# Reading an antibody interface on a copper chaperone

The target is a copper chaperone from Xanthomonadaceae, or possibly one domain of it. The site spans a helix, the loop that follows it, and a neighbouring stretch that carries a tryptophan. The binder is an antibody Fv, with its VH and VL chains each numbered sequentially.

Target sequence: MRFLIRTGPAAPDVAALERALQAHDPAALVDLQPGGDAVRLSTWLSEGEIALAMKEAGYPALSSRLERLPSECCGGCGG

Starting design: VH: EVQLVESGGGLVQPGGSLRLSCAASGFTISDFIMSWVRQAPGKGLEWVSVIRAGGITYYADSVKGRFTISRHNSKNTLYLQMNSLRAEDTAVYYCARFRAPDMVWGQGTTVTVSS VL: DIVMTQSPSFLSASVGDRVTITCRASQGIDKKLAWYQQKPGKAPKLLIYAASRLASGVPSRFSGSGSGTEFTLTISSLQPEDFATYYCQQFGTPSSFTFGQGTKLEIK

Structure prediction before any mutation:
Amino acid sequence: MRFLIRTGPAAPDVAALERALQAHDPAALVDLQPGGDAVRLSTWLSEGEIALAMKEAGYPALSSRLERLPSECCGGCGG
Amino acid sequence: EVQLVESGGGLVQPGGSLRLSCAASGFTISDFIMSWVRQAPGKGLEWVSVIRAGGITYYADSVKGRFTISRHNSKNTLYLQMNSLRAEDTAVYYCARFRAPDMVWGQGTTVTVSS
Amino acid sequence: DIVMTQSPSFLSASVGDRVTITCRASQGIDKKLAWYQQKPGKAPKLLIYAASRLASGVPSRFSGSGSGTEFTLTISSLQPEDFATYYCQQFGTPSSFTFGQGTKLEIK
Repeated sequence: MRFLIRTGPAAPDVAALERALQAHDPAALVDLQPGGDAVRLSTWLSEGEIALAMKEAGYPALSSRLERLPSECCGGCGG
Repeated sequence: EVQLVESGGGLVQPGGSLRLSCAASGFTISDFIMSWVRQAPGKGLEWVSVIRAGGITYYADSVKGRFTISRHNSKNTLYLQMNSLRAEDTAVYYCARFRAPDMVWGQGTTVTVSS
Repeated sequence: DIVMTQSPSFLSASVGDRVTITCRASQGIDKKLAWYQQKPGKAPKLLIYAASRLASGVPSRFSGSGSGTEFTLTISSLQPEDFATYYCQQFGTPSSFTFGQGTKLEIK
């Protein structure tokens, strides 16, 4: 599953967030979207588990901005 | 210092039962995903079971219904209850904390299932 | 379960050689793959996580690449201590964390 968090100019510590998720999903990945205004997550954790990990990393407010992305989209996927 | 120490291995007859223990130090096991992995003599690694921080468990098909992973949080100890043991369960059993980039493994405990 | 197939099963090489080991997943796992080194009588040691990220304390001669279903581990200049068995492990689903069958790397 993939998720997006729109952070605006106050980007979180991506490495700290990734390490917090990896305690629960050993292959969780976090990166900063090009442009620097959002963070992308790749994990099989539930939204509740992600929210808990964000709180543990010191970012409890980001859990309300969590958006689940489609797992795959071809060129003709409906908007 | 983070450490995992397995114990409880031994010789057991087919159909018997055995409980493995894994004592953890330097971290709290209920905060992490914990797993058992085994290796039969001369063979490769085989994932056996996992318990997630929230307590949800999963098993390899080869052990499902016979093995139970559990933990005792106040003792900081992971367990593997093995029932209805078979010759093919003979292996070294490792306890592991699966957290990249700093995964931790125990040294293993040997289970031999033989008549 | 996701089946992981390693190639080759055995590899004979000399110190200083460049070696490549391949792991193929039966379905897409994104970059959710780890590589391990195991020496006889020892627990496995993590080398690579997330397909391409080097684990702590692992020499830079080790590298990983791949995504989806095909992954490689490369040792750029083989050292005497690199003779071991290598395994890949997938973390593509929460319900199963299967390993490849292993690749034994021997001195030529």

All structures and binding effects here are computed rather than measured, and they may be mistaken. Each round makes substitutions in the best design so far, called the parent. Residues labelled VH or VL belong to the binder, and all others to the target.

## The VH and VL loops around P26 and W44

Round 1 pairs VH A100H with VL T93K. The alanine only brushes Q22 and P26, and the threonine grazes W44. Is this variant worth pursuing for binding?

Yes, it is predicted to bind better, and it becomes the parent. VH H100 packs on P26 and hydrogen bonds to its backbone, while VL K93 still only grazes W44. The histidine is the likelier contributor, but neither substitution is tested alone.

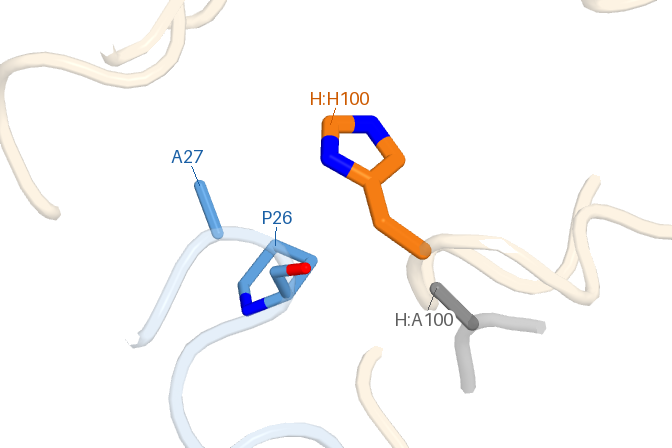
VH A100H beside P26 and A27, with the old side chain gray, the new one orange and target residues blue. Here and below, any dashes link polar atoms that lie close in one sampled model; the text follows the consensus of the predictions, so the two can differ.

Round 2 tries VH I33Q. The isoleucine makes a backbone hydrogen bond with A23 and packs on H24, P26 and W44. Would the variant bind weaker than the parent, or stronger?

Weaker, the prediction says. Glutamine keeps the backbone bond but loses the packing. A branched, nonpolar side chain probably suits the proline and tryptophan rings better than a polar amide does.

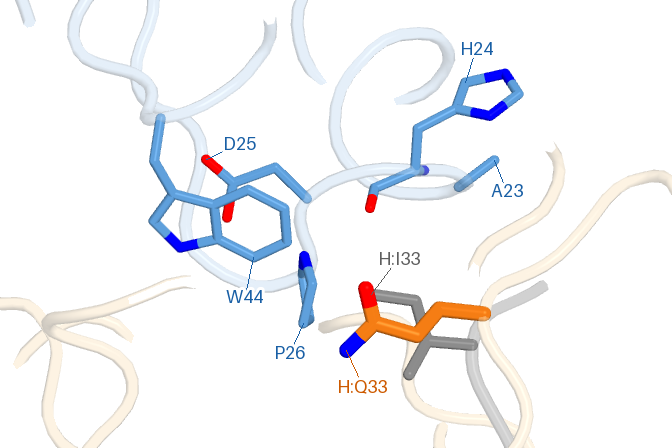
VH I33Q with A23, H24, D25, P26 and W44.

In round 3, VL F91L replaces a ring that rests on P26 and A27, at a position whose backbone bonds to W44. Might this variant be expected to bind more poorly?

Yes, poorer binding is expected. Leucine retains the P26 and W44 contacts but lets go of A27, and the backbone-to-backbone bond between VH H100 and P26 disappears. Being nonpolar seems insufficient here without the ring's size and flat shape.

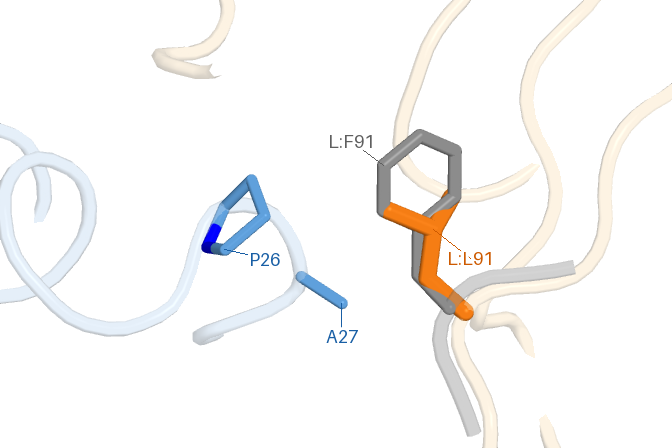
VL F91L next to P26 and A27.

Round 4 combines VH R52V and VL A50W. The arginine lies against W44 and forms a salt bridge with E49, while the alanine just reaches L29. Which ranks higher for binding, variant or parent?

The parent is predicted to bind far more strongly. The variant yields no reliable pose, so its contacts cannot be read. Valine cannot form the salt bridge and tryptophan may crowd L29, but their effects cannot be separated.

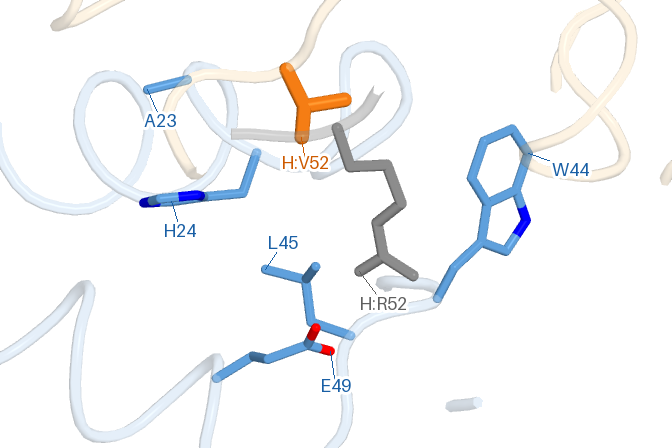
VH R52V with A23, H24, W44, L45 and E49.

## The VH loops along the helix

Round 5 makes VH P101L, where the proline has only glancing contact with Q22. How would this change the interaction with the target?

It is predicted to strengthen it, and the variant becomes the parent. Leucine packs on E18, R19 and Q22, and the backbones of both VH L101 and VH H100 now bond to Q22. These polar helix residues have nonpolar stems for leucine to rest against. Removing proline also frees a backbone NH, which may help.

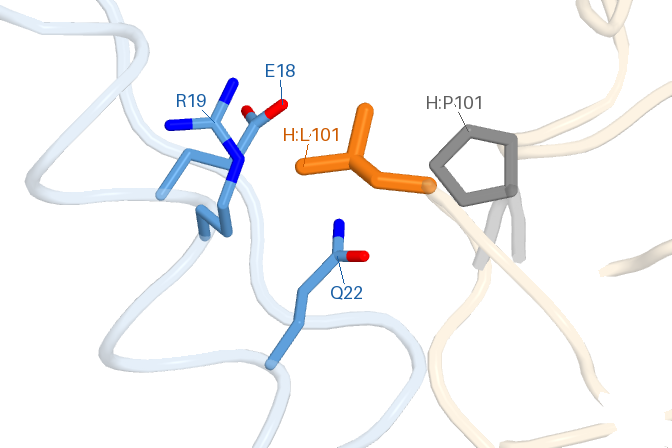
VH P101L against E18, R19 and Q22.

Round 6 tests VH D31Y, replacing an aspartate that skims A23 and H24. Is it worth pursuing?

Not for binding, which is predicted to stay about the same, so the parent remains. Tyrosine skims the same residues. The position is probably too peripheral for a larger side chain to matter.

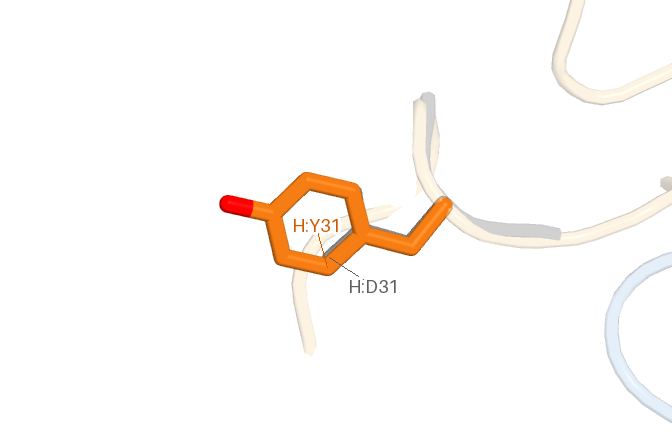
VH D31Y, with no target residue close enough to be drawn.

## The VL rim and VH CDR3

Round 7 brings together VL I29V and VL D30T. The isoleucine brushes G76, and the aspartate has a salt bridge with R2 and a hydrogen bond to S42. Would binding be weaker or stronger?

Probably neither; the computed binding is roughly equal, and the parent stays. Neither new residue holds a steady contact. Elsewhere, VH I33 gains packing on W44 and VH D31 nears the like-charged E56. The aspartate's bonds appear dispensable, perhaps because water competes for them at the rim.

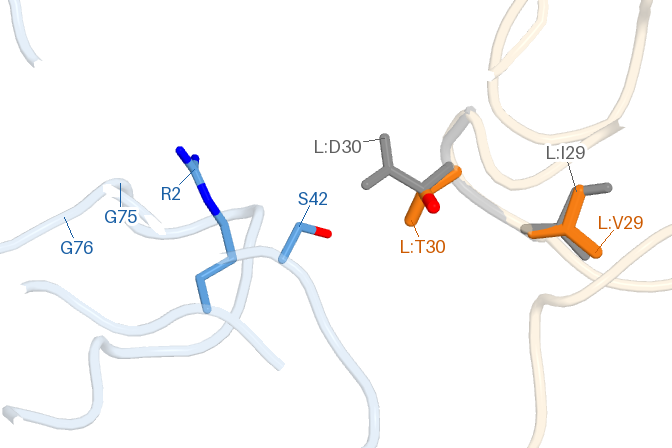
VL I29V and VL D30T with R2, S42, G75 and G76.

Round 8 takes VL I29V alone, shortening the side chain that brushes G76. Might poorer binding be expected?

No, predicted binding is similar, and the parent is kept. Valine makes no lasting contact, which suggests that the touch on the target's flexible tail contributes little.

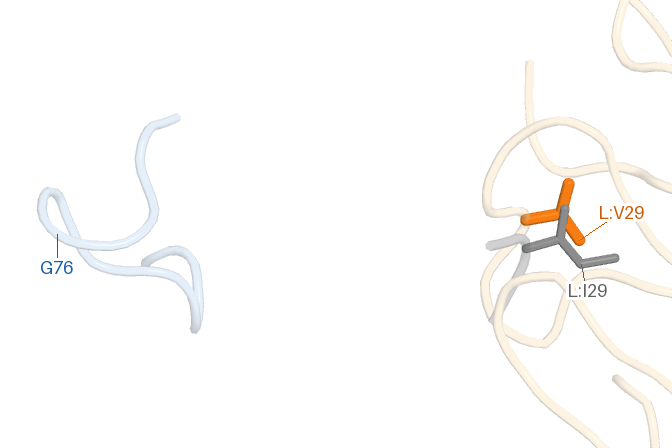
VL I29V near G76.

Round 9 joins VL A50F with VL R53N. In this parent, the alanine packs on L29 and the arginine forms a salt bridge with E18. How does the variant rank against the parent?

The parent comes out as the stronger predicted binder. VL F50 packs on L29 and S42, while VL N53 loses the salt bridge and merely grazes L29. VL K32 trades its packing on S42 for a salt bridge with D25. The ring may be displacing that lysine, though either substitution could be responsible.

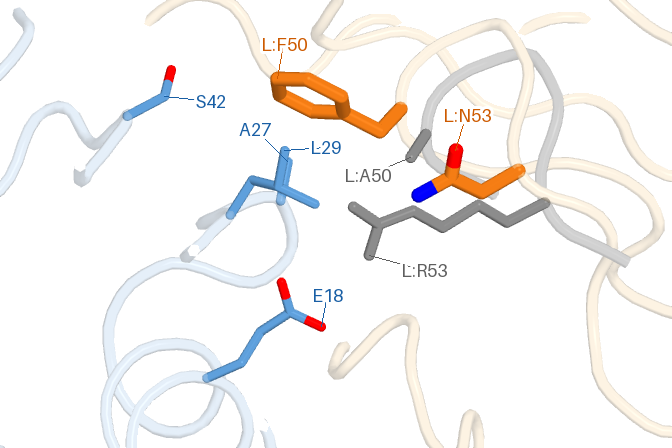
VL A50F and VL R53N with E18, A27, L29 and S42.

In round 10, VH F98N replaces a phenylalanine that packs on P26. How would the interaction change?

It is expected to weaken. Asparagine still contacts P26, and neighbouring residues even gain contacts, so a simple tally does not explain the result. A small amide probably covers proline less well than an aromatic face does.

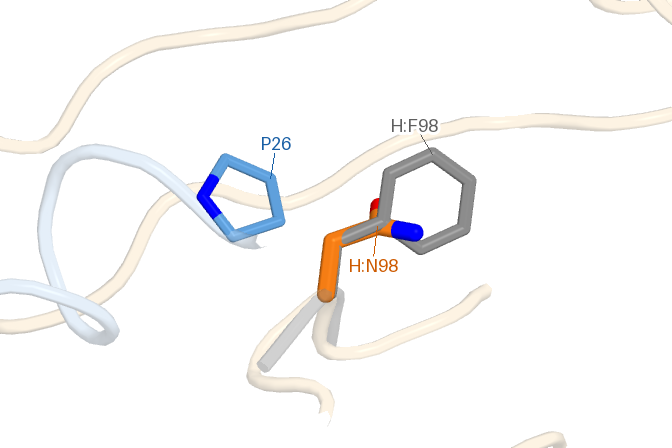
VH F98N beside P26.

Round 11 makes VL R53K alone, at the arginine paired with E18. Is this one worth pursuing for binding?

No gain or loss is predicted, and the parent stands. Lysine keeps the positive charge but gives up the salt bridge, only brushing L29. That bridge therefore seems optional, which casts more suspicion on VL A50F in round 9 without proving it the cause.

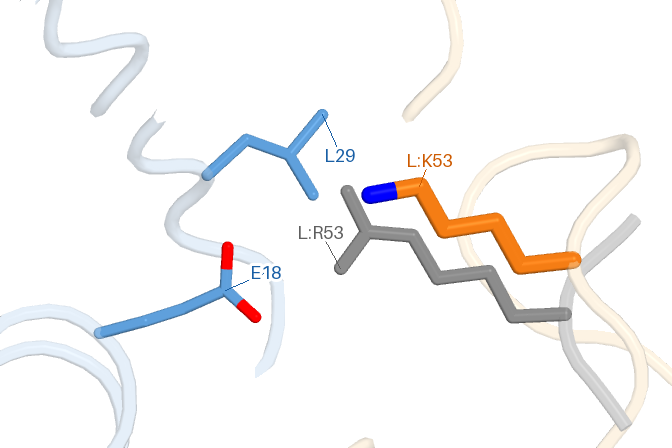
VL R53K with E18 and L29.

## VL CDR3 and its neighbours

Round 12 tries VL F91Y, adding a hydroxyl to the ring on P26 and A27, where the backbone also bonds to W44. Would the variant bind weaker or stronger?

Far weaker, by prediction, and no dependable pose emerges. The hydroxyl may lack room or a hydrogen-bonding partner. Together with the leucine result, this suggests a snug, nonpolar space that fits phenylalanine closely.

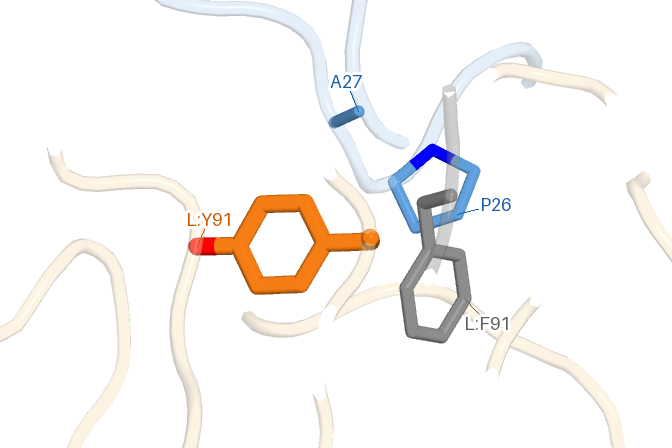
VL F91Y next to P26 and A27.

Round 13 introduces VL G92Y at a glycine that scarcely meets W44. Might this variant be expected to bind more poorly?

No, it is predicted to bind better, and it becomes the parent. Tyrosine also scarcely meets W44, while VH I33 gains packing on W44 and VL K32 loses its packing on S42. The contacts offer little explanation. Replacing a flexible glycine may steady the loop.

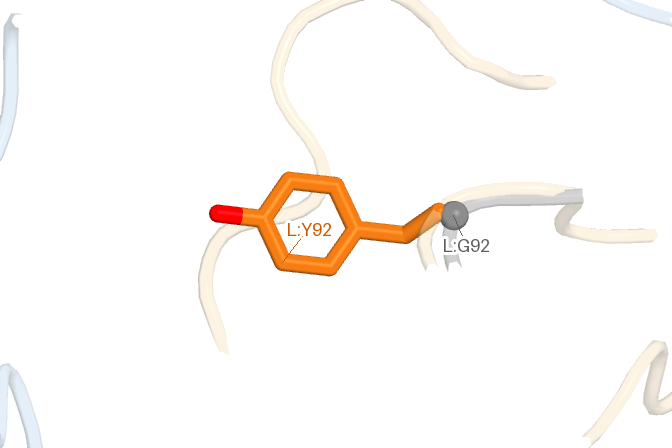
VL G92Y, with no target residue near enough to be drawn.

Round 14 makes VL Y49T, at a framework tyrosine that lightly touches E18. Which binds more strongly, variant or parent?

The parent does, by a large predicted margin. Threonine has no steady contact, and the pose shifts. VL D30 and VL K32 gain contacts, but VH F32 and VH I33 lose their hold on A23, and VH R52 leaves W44. The tyrosine probably supports the arrangement of the binding loops.

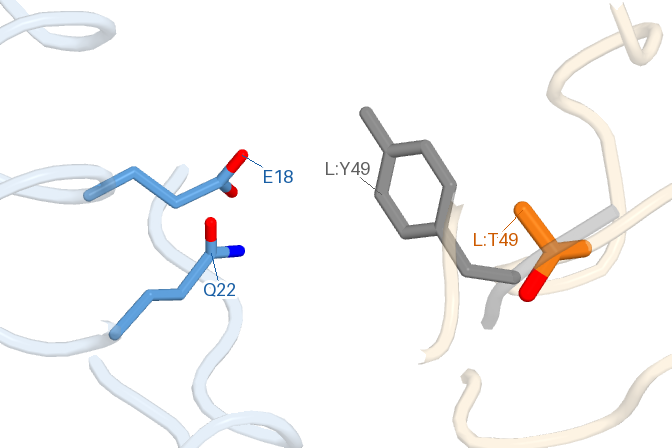
VL Y49T with E18 and Q22.

Round 15 pairs VL K32H with VL P94Y. The lysine hydrogen bonds to S42 and to the backbones of A27 and S42, and the proline packs on W44. How would the pair change the interaction?

The prediction is a large weakening. Histidine keeps a bond to S42 but loses the backbone bonds, and tyrosine still packs on W44. Histidine's shorter reach and weaker charge could matter, as could losing proline's rigidity; this round cannot distinguish them.

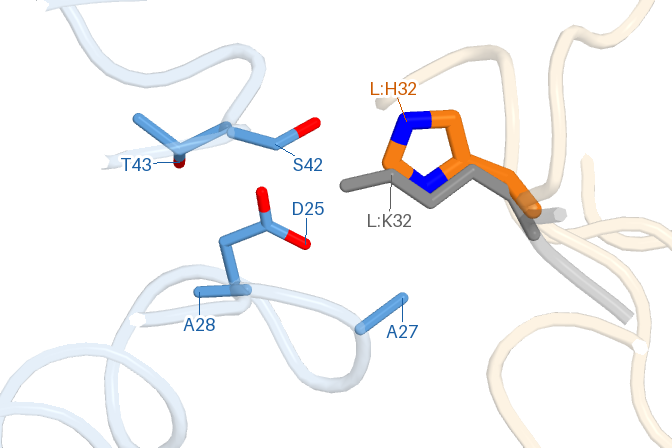
VL K32H with D25, A27, A28, S42 and T43.

Round 16 tests VL Y92A, removing the ring that just grazes W44. Is it worth pursuing?

Not for binding, which is computed to be about the same, so tyrosine stays. Alanine grazes W44 too. The gain in round 13 thus seems to come from replacing glycine more than from adding a ring.

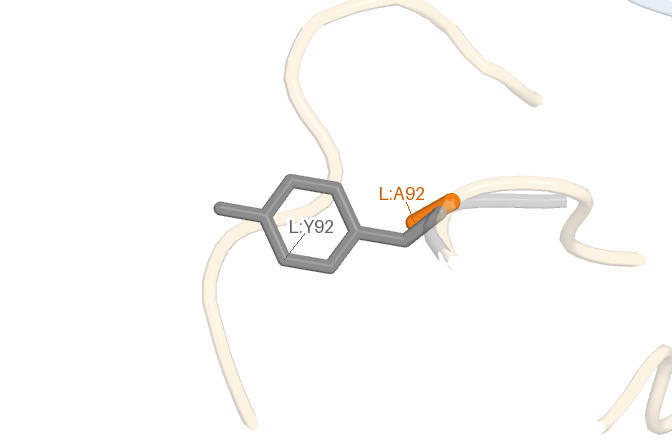
VL Y92A, with no target residue within drawing range.

Round 17 makes VL K32R, at the lysine bonded to A27 and S42. Would binding be weaker or stronger?

Probably neither; the two are predicted to be roughly equal, and lysine is retained. Arginine exchanges the hydrogen bonds for a salt bridge with D25 and packing on A27 and W44, while VH I33 loses its W44 contact. A long, positive side chain apparently has more than one way to fit here.

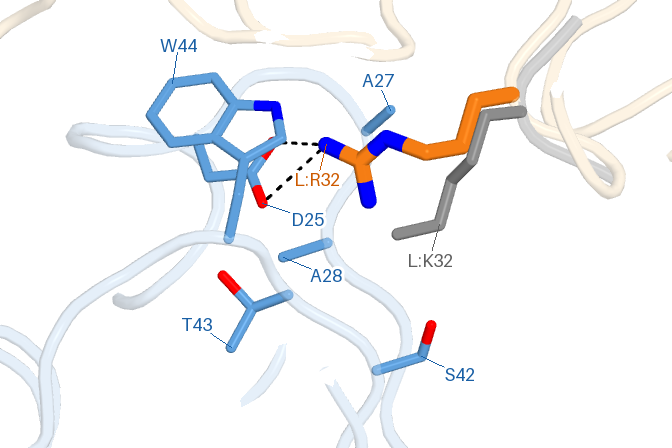
VL K32R with D25, A27, A28, S42, T43 and W44.

## What the target wants

The best design carries VH A100H/P101L and VL G92Y/T93K. It is predicted to bind far better than the start, with moderate confidence in the modelled interface.

Final design: VH: EVQLVESGGGLVQPGGSLRLSCAASGFTISDFIMSWVRQAPGKGLEWVSVIRAGGITYYADSVKGRFTISRHNSKNTLYLQMNSLRAEDTAVYYCARFRHLDMVWGQGTTVTVSS VL: DIVMTQSPSFLSASVGDRVTITCRASQGIDKKLAWYQQKPGKAPKLLIYAASRLASGVPSRFSGSGSGTEFTLTISSLQPEDFATYYCQQFYKPSSFTFGQGTKLEIK

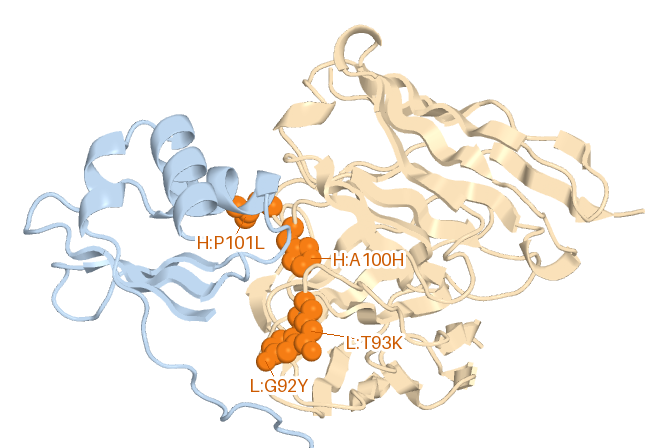
The whole final complex, with the target pale blue, the binder pale orange and side chains that differ from the start as orange spheres.

The predictions favor close, largely nonpolar packing around P26, A27 and W44. That means phenylalanine at VL 91 and VH 98 and isoleucine at VH 33, with VH H100 adding packing and backbone bonds. Along the helix, they favor leucine at VH 101 against E18, R19 and Q22. VH R52 pairs with E49, VH D102 pairs with R19, and VL P94 and VL F97 rest on W44, though none of these is tested alone.

On VL, the predictions also favor the framework tyrosine at 49, lysine or arginine at 32, and a residue such as tyrosine or alanine in place of glycine at 92. VH 31 and VL 29, 30 and 53 each tolerate a substitution, even where a salt bridge is lost.

They argue against polar replacements around P26, against either shrinking VL F91 or adding a hydroxyl to it, and against trimming VL Y49. Bulky rings at VL 50 and the VL K32H/P94Y pair also look unfavorable, although that evidence comes only from combined substitutions.